The target is a VOC domain-containing protein, possibly one domain of it: MSPVYTYDHIHLRTKHPQAMIEYFQKMFDATPVSFVQSDGKPRVDLDLNGLTIFVAEVPSDAPLSTAPPEPYIGLDHLGLRVDDVDAATAELKRRGAHVVVEPKTIRPGVRIAFIQGPDNVRIELLERSVIEVSEEAGR

The starting binder is an antibody Fv: VH: EVQLQQSGPELEKPGASVKISCKASGYTFTSRKMNWVKQSNGKSLEWIGNINPGNGDTSYNQKFKGRATLTVDKSSSTAYMQLKSLTSEDSAVYYCARNMYKLNAFDYWGQGTTLTVSS VL: DIQMTQSPASLSASVGETVTITCRASKNILVFLAWYQQKQGKSPQLLVYNTRTLAEGVPSRFSGSGSGTQFSLKINSLQPEDFGSYYCQHTFVYPFTFGGGTKLEIK

Computed backbone of the complex, before any changes:
Amino acid sequence: MSPVYTYDHIHLRTKHPQAMIEYFQKMFDATPVSFVQSDGKPRVDLDLNGLTIFVAEVPSDAPLSTAPPEPYIGLDHLGLRVDDVDAATAELKRRGAHVVVEPKTIRPGVRIAFIQGPDNVRIELLERSVIEVSEEAGR
Amino acid sequence: EVQLQQSGPELEKPGASVKISCKASGYTFTSRKMNWVKQSNGKSLEWIGNINPGNGDTSYNQKFKGRATLTVDKSSSTAYMQLKSLTSEDSAVYYCARNMYKLNAFDYWGQGTTLTVSS
Amino acid sequence: DIQMTQSPASLSASVGETVTITCRASKNILVFLAWYQQKQGKSPQLLVYNTRTLAEGVPSRFSGSGSGTQFSLKINSLQPEDFGSYYCQHTFVYPFTFGGGTKLEIK
């Protein structure tokens, strides 16, 4: 059998792990999780309704690049599915989120918005509507 | 309903060993780490260590390492804590407590087991 | 080890009052702080985890706050069943250490 791949996690690196964890908890009701590894060191994750987000603290002495200024080639954003992008965006504004793209329809049945997260993390909200198919008479 | 039922009170002499049991019911025993906590003088709480019942992996508070041994019997859904080389400082109430699902706080506790060590 | 300093050690209050118990960690524990209630002769019971999330069945008059090294448990409009001892615990790294406890008595 060919390998089957499933989605496991997104890994965020940050100098401000406390702020990153608090952001996802405050904005999206994500659950912070601390795993204590066999060597006693902590591993901090966020659980967002089954999506695991790893939050790794950047070592102060590591030569790491900052996020490139947009636009750039590569992984651009984290997409989150929501039933009602307009309502979700309004709620996120009340929670203090920085909305960078207001809700809009980009094609039939697809509405989006964009939120600016910490450390230049880009977050897309996505709503997909069911488009009724024509009744197939004599298909 | 989740229950953690501990064994009864123990009276021991200095230098002896004791083994306290904690029988779990109402959940999948191997799905949650089991912790052990000492309460001295009805006040001070100290974490002794925990065990992953699925694979037997243990972690100990350094204060208890070498004296406390945590084990499980998966077939009976029972966790054990053995404490050896007892002194009067070991007189306390001992609790088992399980982890929350995927979290480290303790959502269910046993009723406690009183250990008295006296000559 | 991370030390948890809890204050006050004891507190007297009347039914209907609002009280606050504090807990300080010797190192940054992010949000990984739990609160337990222990009534006389009983086992501890989880009240709050991850600083502010109430455990199932815990009344909304309990609230937790803080982050990093400074944390609080507030009890609004005290009820007779709220008297007992309260403990904070960090859940960040081994060993998981507890605060010294706060005995809340009716007065």

The site spans a target helix bearing Gln18 and Glu22, and strands bearing Thr31 to Val36, Pro42 and Val44. The light chain makes most of the starting contacts, while heavy-chain CDR-H3 meets Thr31, Val33 and Ser34. Binder residues carry the prefix H: or L: and are numbered sequentially along each chain; unprefixed residues are the target's. Every structure and binding effect here is computed rather than measured.

## Mutant 1: L:Y94F

Relative to the starting design, L:Y94F is predicted to bind about equally well. In CDR-L3, L:Tyr94 rests against Val36, and phenylalanine does the same. The ring appears to supply this contact without help from the hydroxyl. Tyrosine stays.

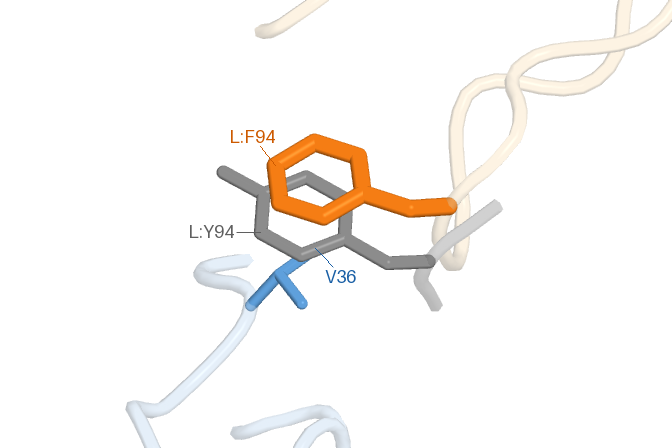
L:Y94F beside Val36, with the old side chain gray, the new one orange and target residues blue. These views use one predicted model apiece and draw its polar contacts as dashes; some don't hold up in repeat predictions, and the text doesn't count them.

## Mutant 2: L:R52D

Judged against the starting design, L:R52D confers greatly diminished predicted binding. L:Arg52 in CDR-L2 only grazes Gln25, yet the aspartate mutant cannot be placed reliably on the target. So faint a contact does not explain the loss, though the charge reversal may contribute. Arginine is retained.

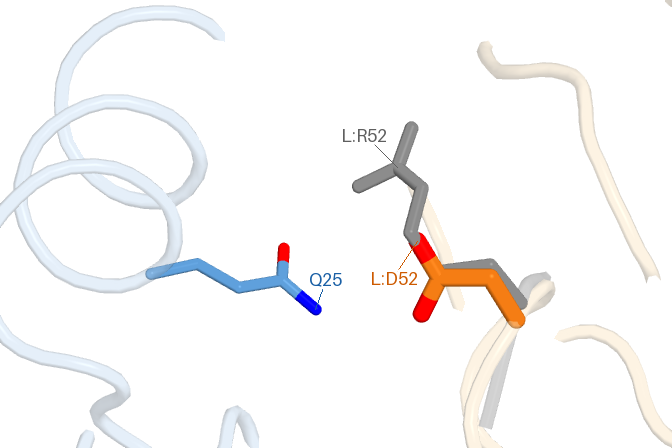
L:R52D near Gln25.

## Mutant 3: L:L30W

Predicted affinity after L:L30W improves greatly. L:Leu30 in CDR-L1 lies against Gln18 alone, whereas tryptophan also reaches Pro17, Ile21 and Val44. The broad indole probably buries nonpolar surface between helix and strand that leucine leaves uncovered. The gain comes even though framework L:Ser67 loses its hydrogen bonds to Gln18 and Glu22, and L:Phe96 leaves Val36. This becomes the best design so far.

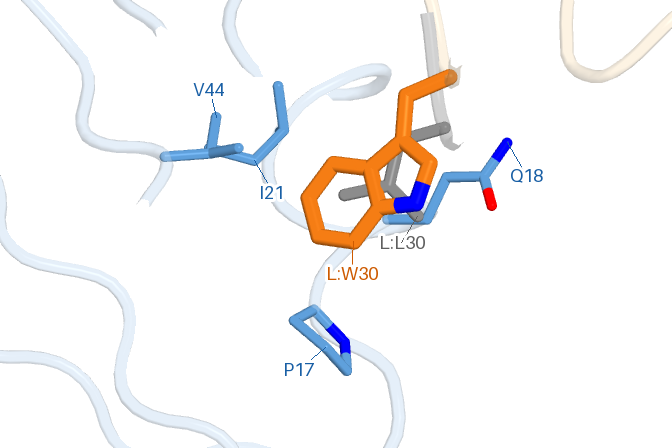
L:L30W with Pro17, Gln18, Ile21 and Val44.

## Mutant 4: L:N50G

In the model, L:N50G makes for a far weaker binder than the best design so far. L:Asn50 in CDR-L2 sits against Pro32 and hydrogen-bonds to that residue's backbone, while its own backbone bonds to Gln25. With glycine, no dependable complex emerges. Removing the side chain presumably forfeits both the packing and the polar anchor at Pro32, so asparagine stays.

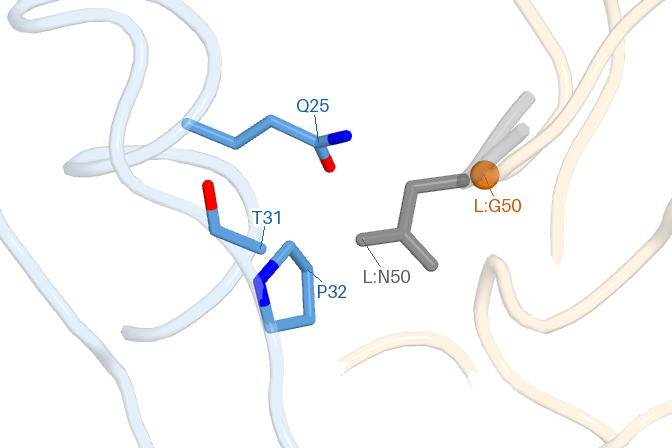
L:N50G with Gln25, Thr31 and Pro32.

## Mutant 5: L:T51Q

If tested, L:T51Q is expected to come out ahead of the best design so far. L:Thr51 in CDR-L2 has no lasting contact with the target, but glutamine hydrogen-bonds to Gln25. Its greater length plausibly brings an amide, able both to donate and to accept, within reach of the helix. The mutation is carried forward alongside L:L30W.

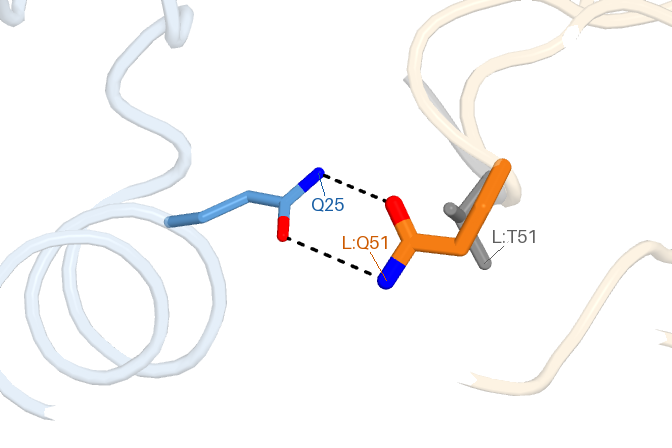
L:T51Q beside Gln25.

## Mutant 6: L:F32Y

Compared with the best design so far, L:F32Y is computed to bind far worse. L:Phe32 in CDR-L1 covers Pro32, Val33, Ser34 and Val44; tyrosine keeps all but Val33. Elsewhere, L:Trp30 loses Ile21 and the backbone of L:Phe92 loses its hydrogen bond to Ser34, although L:Phe96 returns to Val36. The added hydroxyl may be poorly accommodated on this largely nonpolar patch, unsettling its neighbors. The mutation is dropped.

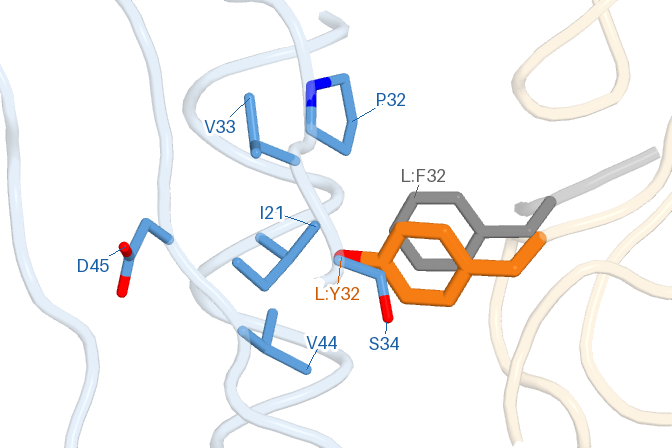
L:F32Y with Ile21, Pro32, Val33, Ser34, Val44 and Asp45.

## Mutant 7: L:F32V and L:T91V

Judged against the best design so far, L:F32V with L:T91V confers improved predicted binding. L:Val32 keeps only the Ser34 contact of the former ring, and L:Val91 in CDR-L3 merely brushes Ser34, as threonine does. L:Phe96 regains Val36, but H:Asn104 and L:Phe92 lose their hydrogen bonds to Ser34. These contacts do not readily account for the gain, and neither mutation can be credited alone. Both are carried forward.

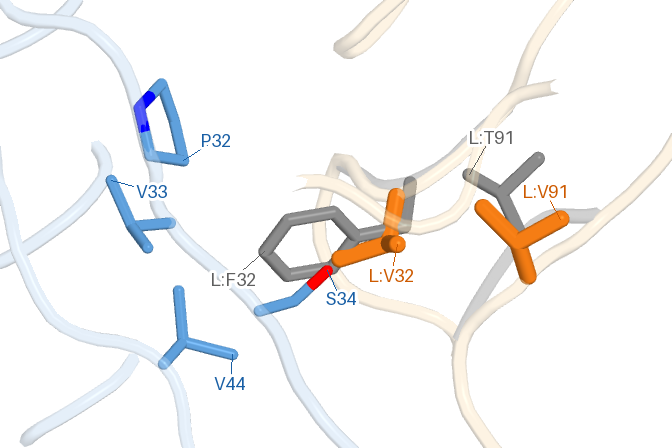
L:F32V and L:T91V with Pro32, Val33, Ser34 and Val44.

## Mutant 8: L:V31K

Predicted affinity after L:V31K falls sharply. L:Val31 in CDR-L1 nestles against Glu22 and Pro32, and the lysine mutant has no well-defined binding position. Although lysine could in principle pair with Glu22, a long, charged side chain probably fits badly where compact valine sits between helix and strand. Valine remains.

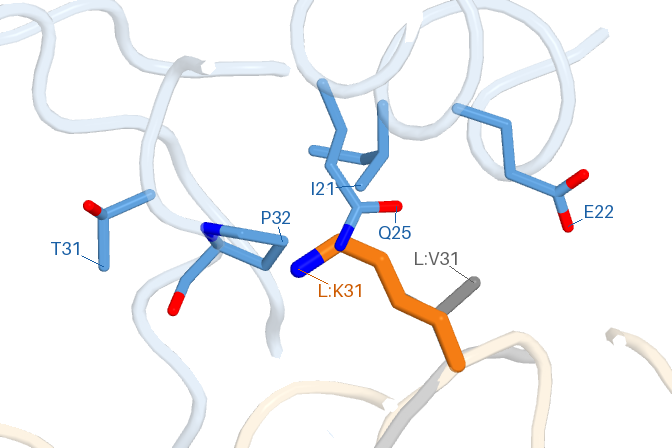
L:V31K laid onto the earlier design's pose, with Ile21, Glu22, Gln25, Thr31 and Pro32.

## Mutant 9: L:F92Y and L:V93G

Together, L:F92Y and L:V93G make for a weaker predicted binder. In CDR-L3, L:Phe92 and L:Val93 both lean on Pro42. Tyrosine keeps that contact and adds Val44, and H:Asn104 recovers its hydrogen bond to the Ser34 backbone. Glycine, however, gives up Pro42 and scarcely reaches Val36. Lost packing or a looser loop could outweigh the additions, but the two effects cannot be separated. Neither mutation is kept.

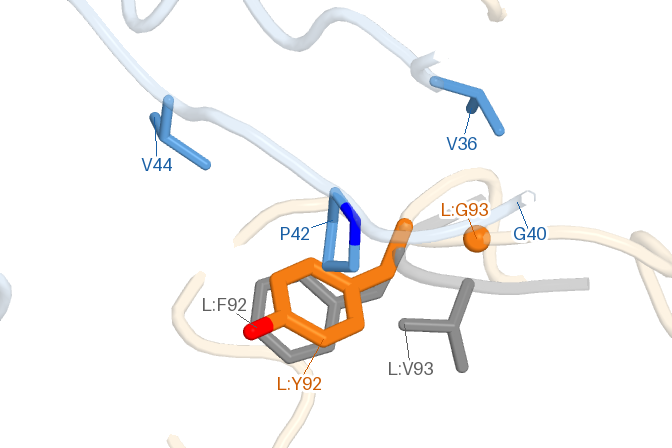
L:F92Y and L:V93G with Val36, Gly40, Pro42 and Val44.

## Mutant 10: L:V32N and L:Y94W

If tested, L:V32N with L:Y94W is expected to fall far behind the best design so far. Beforehand, L:Val32 meets Ser34 and L:Tyr94 meets Val36; afterward, the model finds no convincing arrangement. A polar group at L:32 may be unwelcome, as L:F32Y also suggests, or tryptophan may be too bulky at L:94. Either could be responsible, and both are discarded.

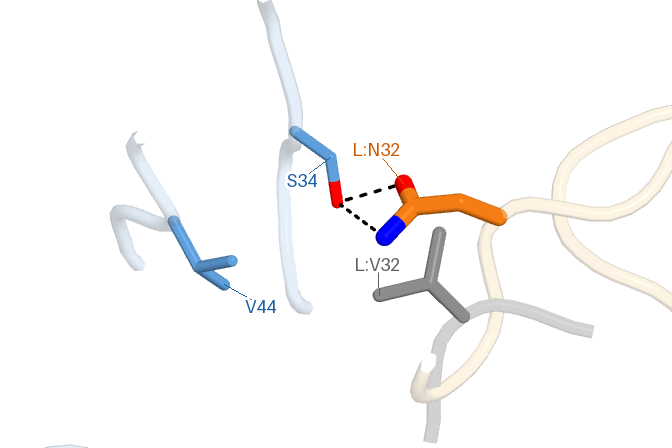
L:V32N with Ser34 and Val44.

## Mutant 11: L:W30I and L:Q51T

Relative to the best design so far, L:W30I with L:Q51T is predicted to bind much worse. Isoleucine still touches Gln18, Ile21 and Val44, but lacks tryptophan's contact with Pro17 and the hydrogen bond that tryptophan now makes to Gln18. Threonine surrenders the bond to Gln25. L:Val31 also leaves Glu22, while L:Ser67 bonds to Glu22 and L:Phe92 reaches Val44. The result agrees with the separate gains from L:Trp30 and L:Gln51, without showing which loss costs more. Both residues stay.

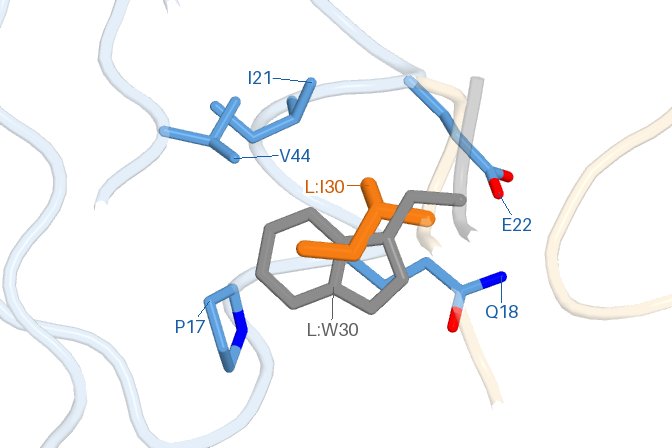
L:W30I with Pro17, Gln18, Ile21, Glu22 and Val44.

## Mutant 12: L:V93I

Judged against the best design so far, L:V93I confers essentially no change in predicted binding. Isoleucine lies against Pro42 just as valine does, and its extra carbon finds no new partner. Either branched side chain seems sufficient, and valine is retained.

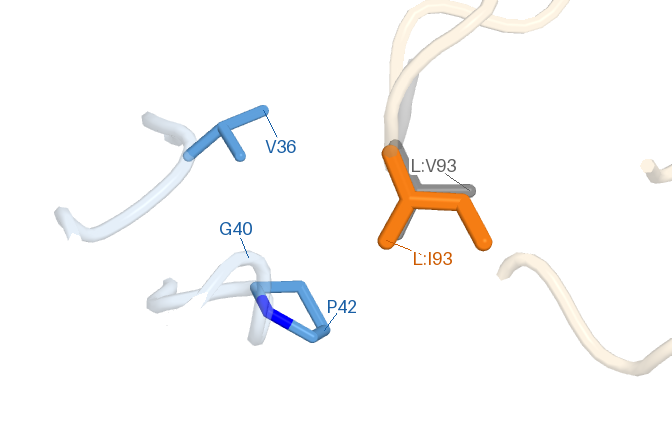
L:V93I with Val36, Gly40 and Pro42.

## Mutant 13: L:N50Y

Predicted affinity after L:N50Y is greatly reduced. L:Asn50 still links Gln25 and Pro32, whereas the tyrosine mutant yields no trustworthy complex. The ring is probably too large to put a hydrogen-bonding group where the amide meets the Pro32 backbone. With glycine also faring poorly, bulk alone is an unlikely explanation. Asparagine remains.

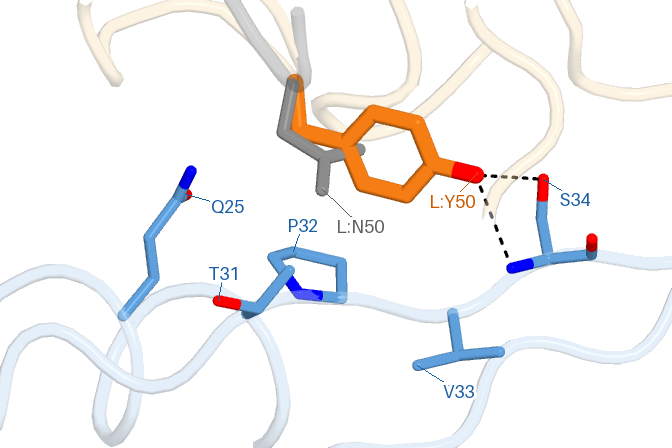
L:N50Y with Gln25, Thr31, Pro32, Val33 and Ser34.

## Mutant 14: L:N50L

In the model, L:N50L makes for a far weaker binder, with no reliable placement on the target. Leucine is close to asparagine in size and shape, but its side chain cannot hydrogen-bond to the Pro32 backbone. Taken with glycine and tyrosine, this suggests a need for a short polar group in a precise position. The mutation is not kept.

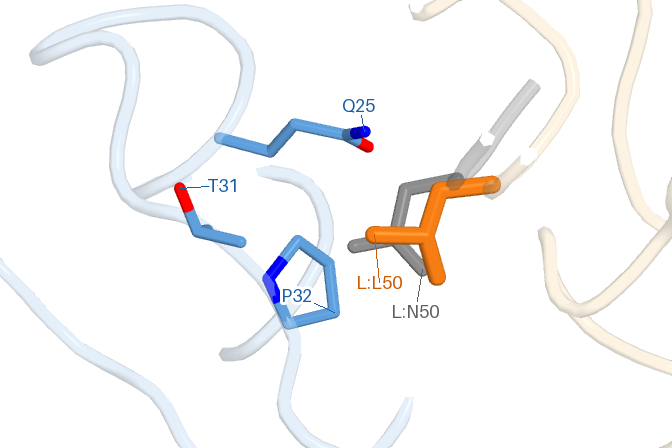
L:N50L with Gln25, Thr31 and Pro32.

## The final design

The best design overall is mutant 7, which carries L:L30W, L:F32V, L:T51Q and L:T91V: VH: EVQLQQSGPELEKPGASVKISCKASGYTFTSRKMNWVKQSNGKSLEWIGNINPGNGDTSYNQKFKGRATLTVDKSSSTAYMQLKSLTSEDSAVYYCARNMYKLNAFDYWGQGTTLTVSS VL: DIQMTQSPASLSASVGETVTITCRASKNIWVVLAWYQQKQGKSPQLLVYNQRTLAEGVPSRFSGSGSGTQFSLKINSLQPEDFGSYYCQHVFVYPFTFGGGTKLEIK

It is predicted to bind far better than the start, through a confidently modelled interface. Here L:Arg52 lies against Gln25, hydrogen-bonds to its backbone and forms a salt bridge with Asp29, despite the like charge of nearby Arg95. That acidic partner may help explain the result of L:R52D.

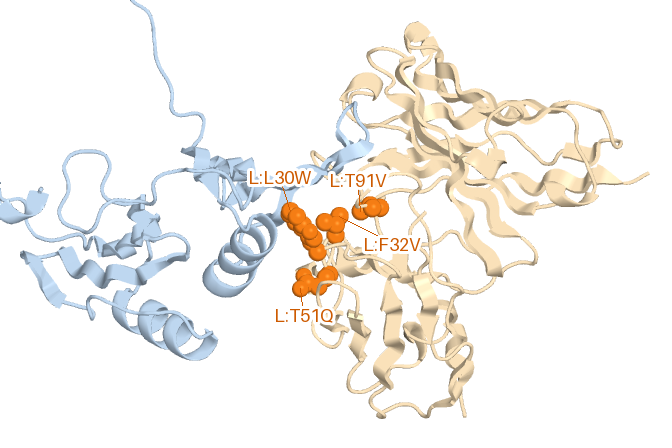
The final complex, with the target pale blue, the binder pale orange and side chains that differ from the start as orange spheres.

## What the target wants

The predictions favor an interface carried mainly by the light chain. In CDR-L1, they favor tryptophan at L:30 to cover Pro17, Gln18, Ile21 and Val44, and compact valine at L:31. Valine at L:32 is supported only together with valine at L:91. In CDR-L2, they favor polar side chains of suitable reach: L:Asn50 for the Pro32 backbone, L:Gln51 for Gln25 and L:Arg52 for Asp29.

CDR-L3 supplies nonpolar packing on Pro42 and Val36, accepting valine or isoleucine at L:93 and tyrosine or phenylalanine at L:94. L:Asn28 bonds to Gln18 and H:Leu103 covers Thr31 and Val33, though neither is varied.

The predictions disfavor glycine, tyrosine or leucine at L:50, aspartate at L:52, lysine at L:31 and tyrosine at L:32. Asparagine at L:32, tyrosine at L:92, glycine at L:93 and tryptophan at L:94 warrant caution, but each fares poorly only as part of a pair.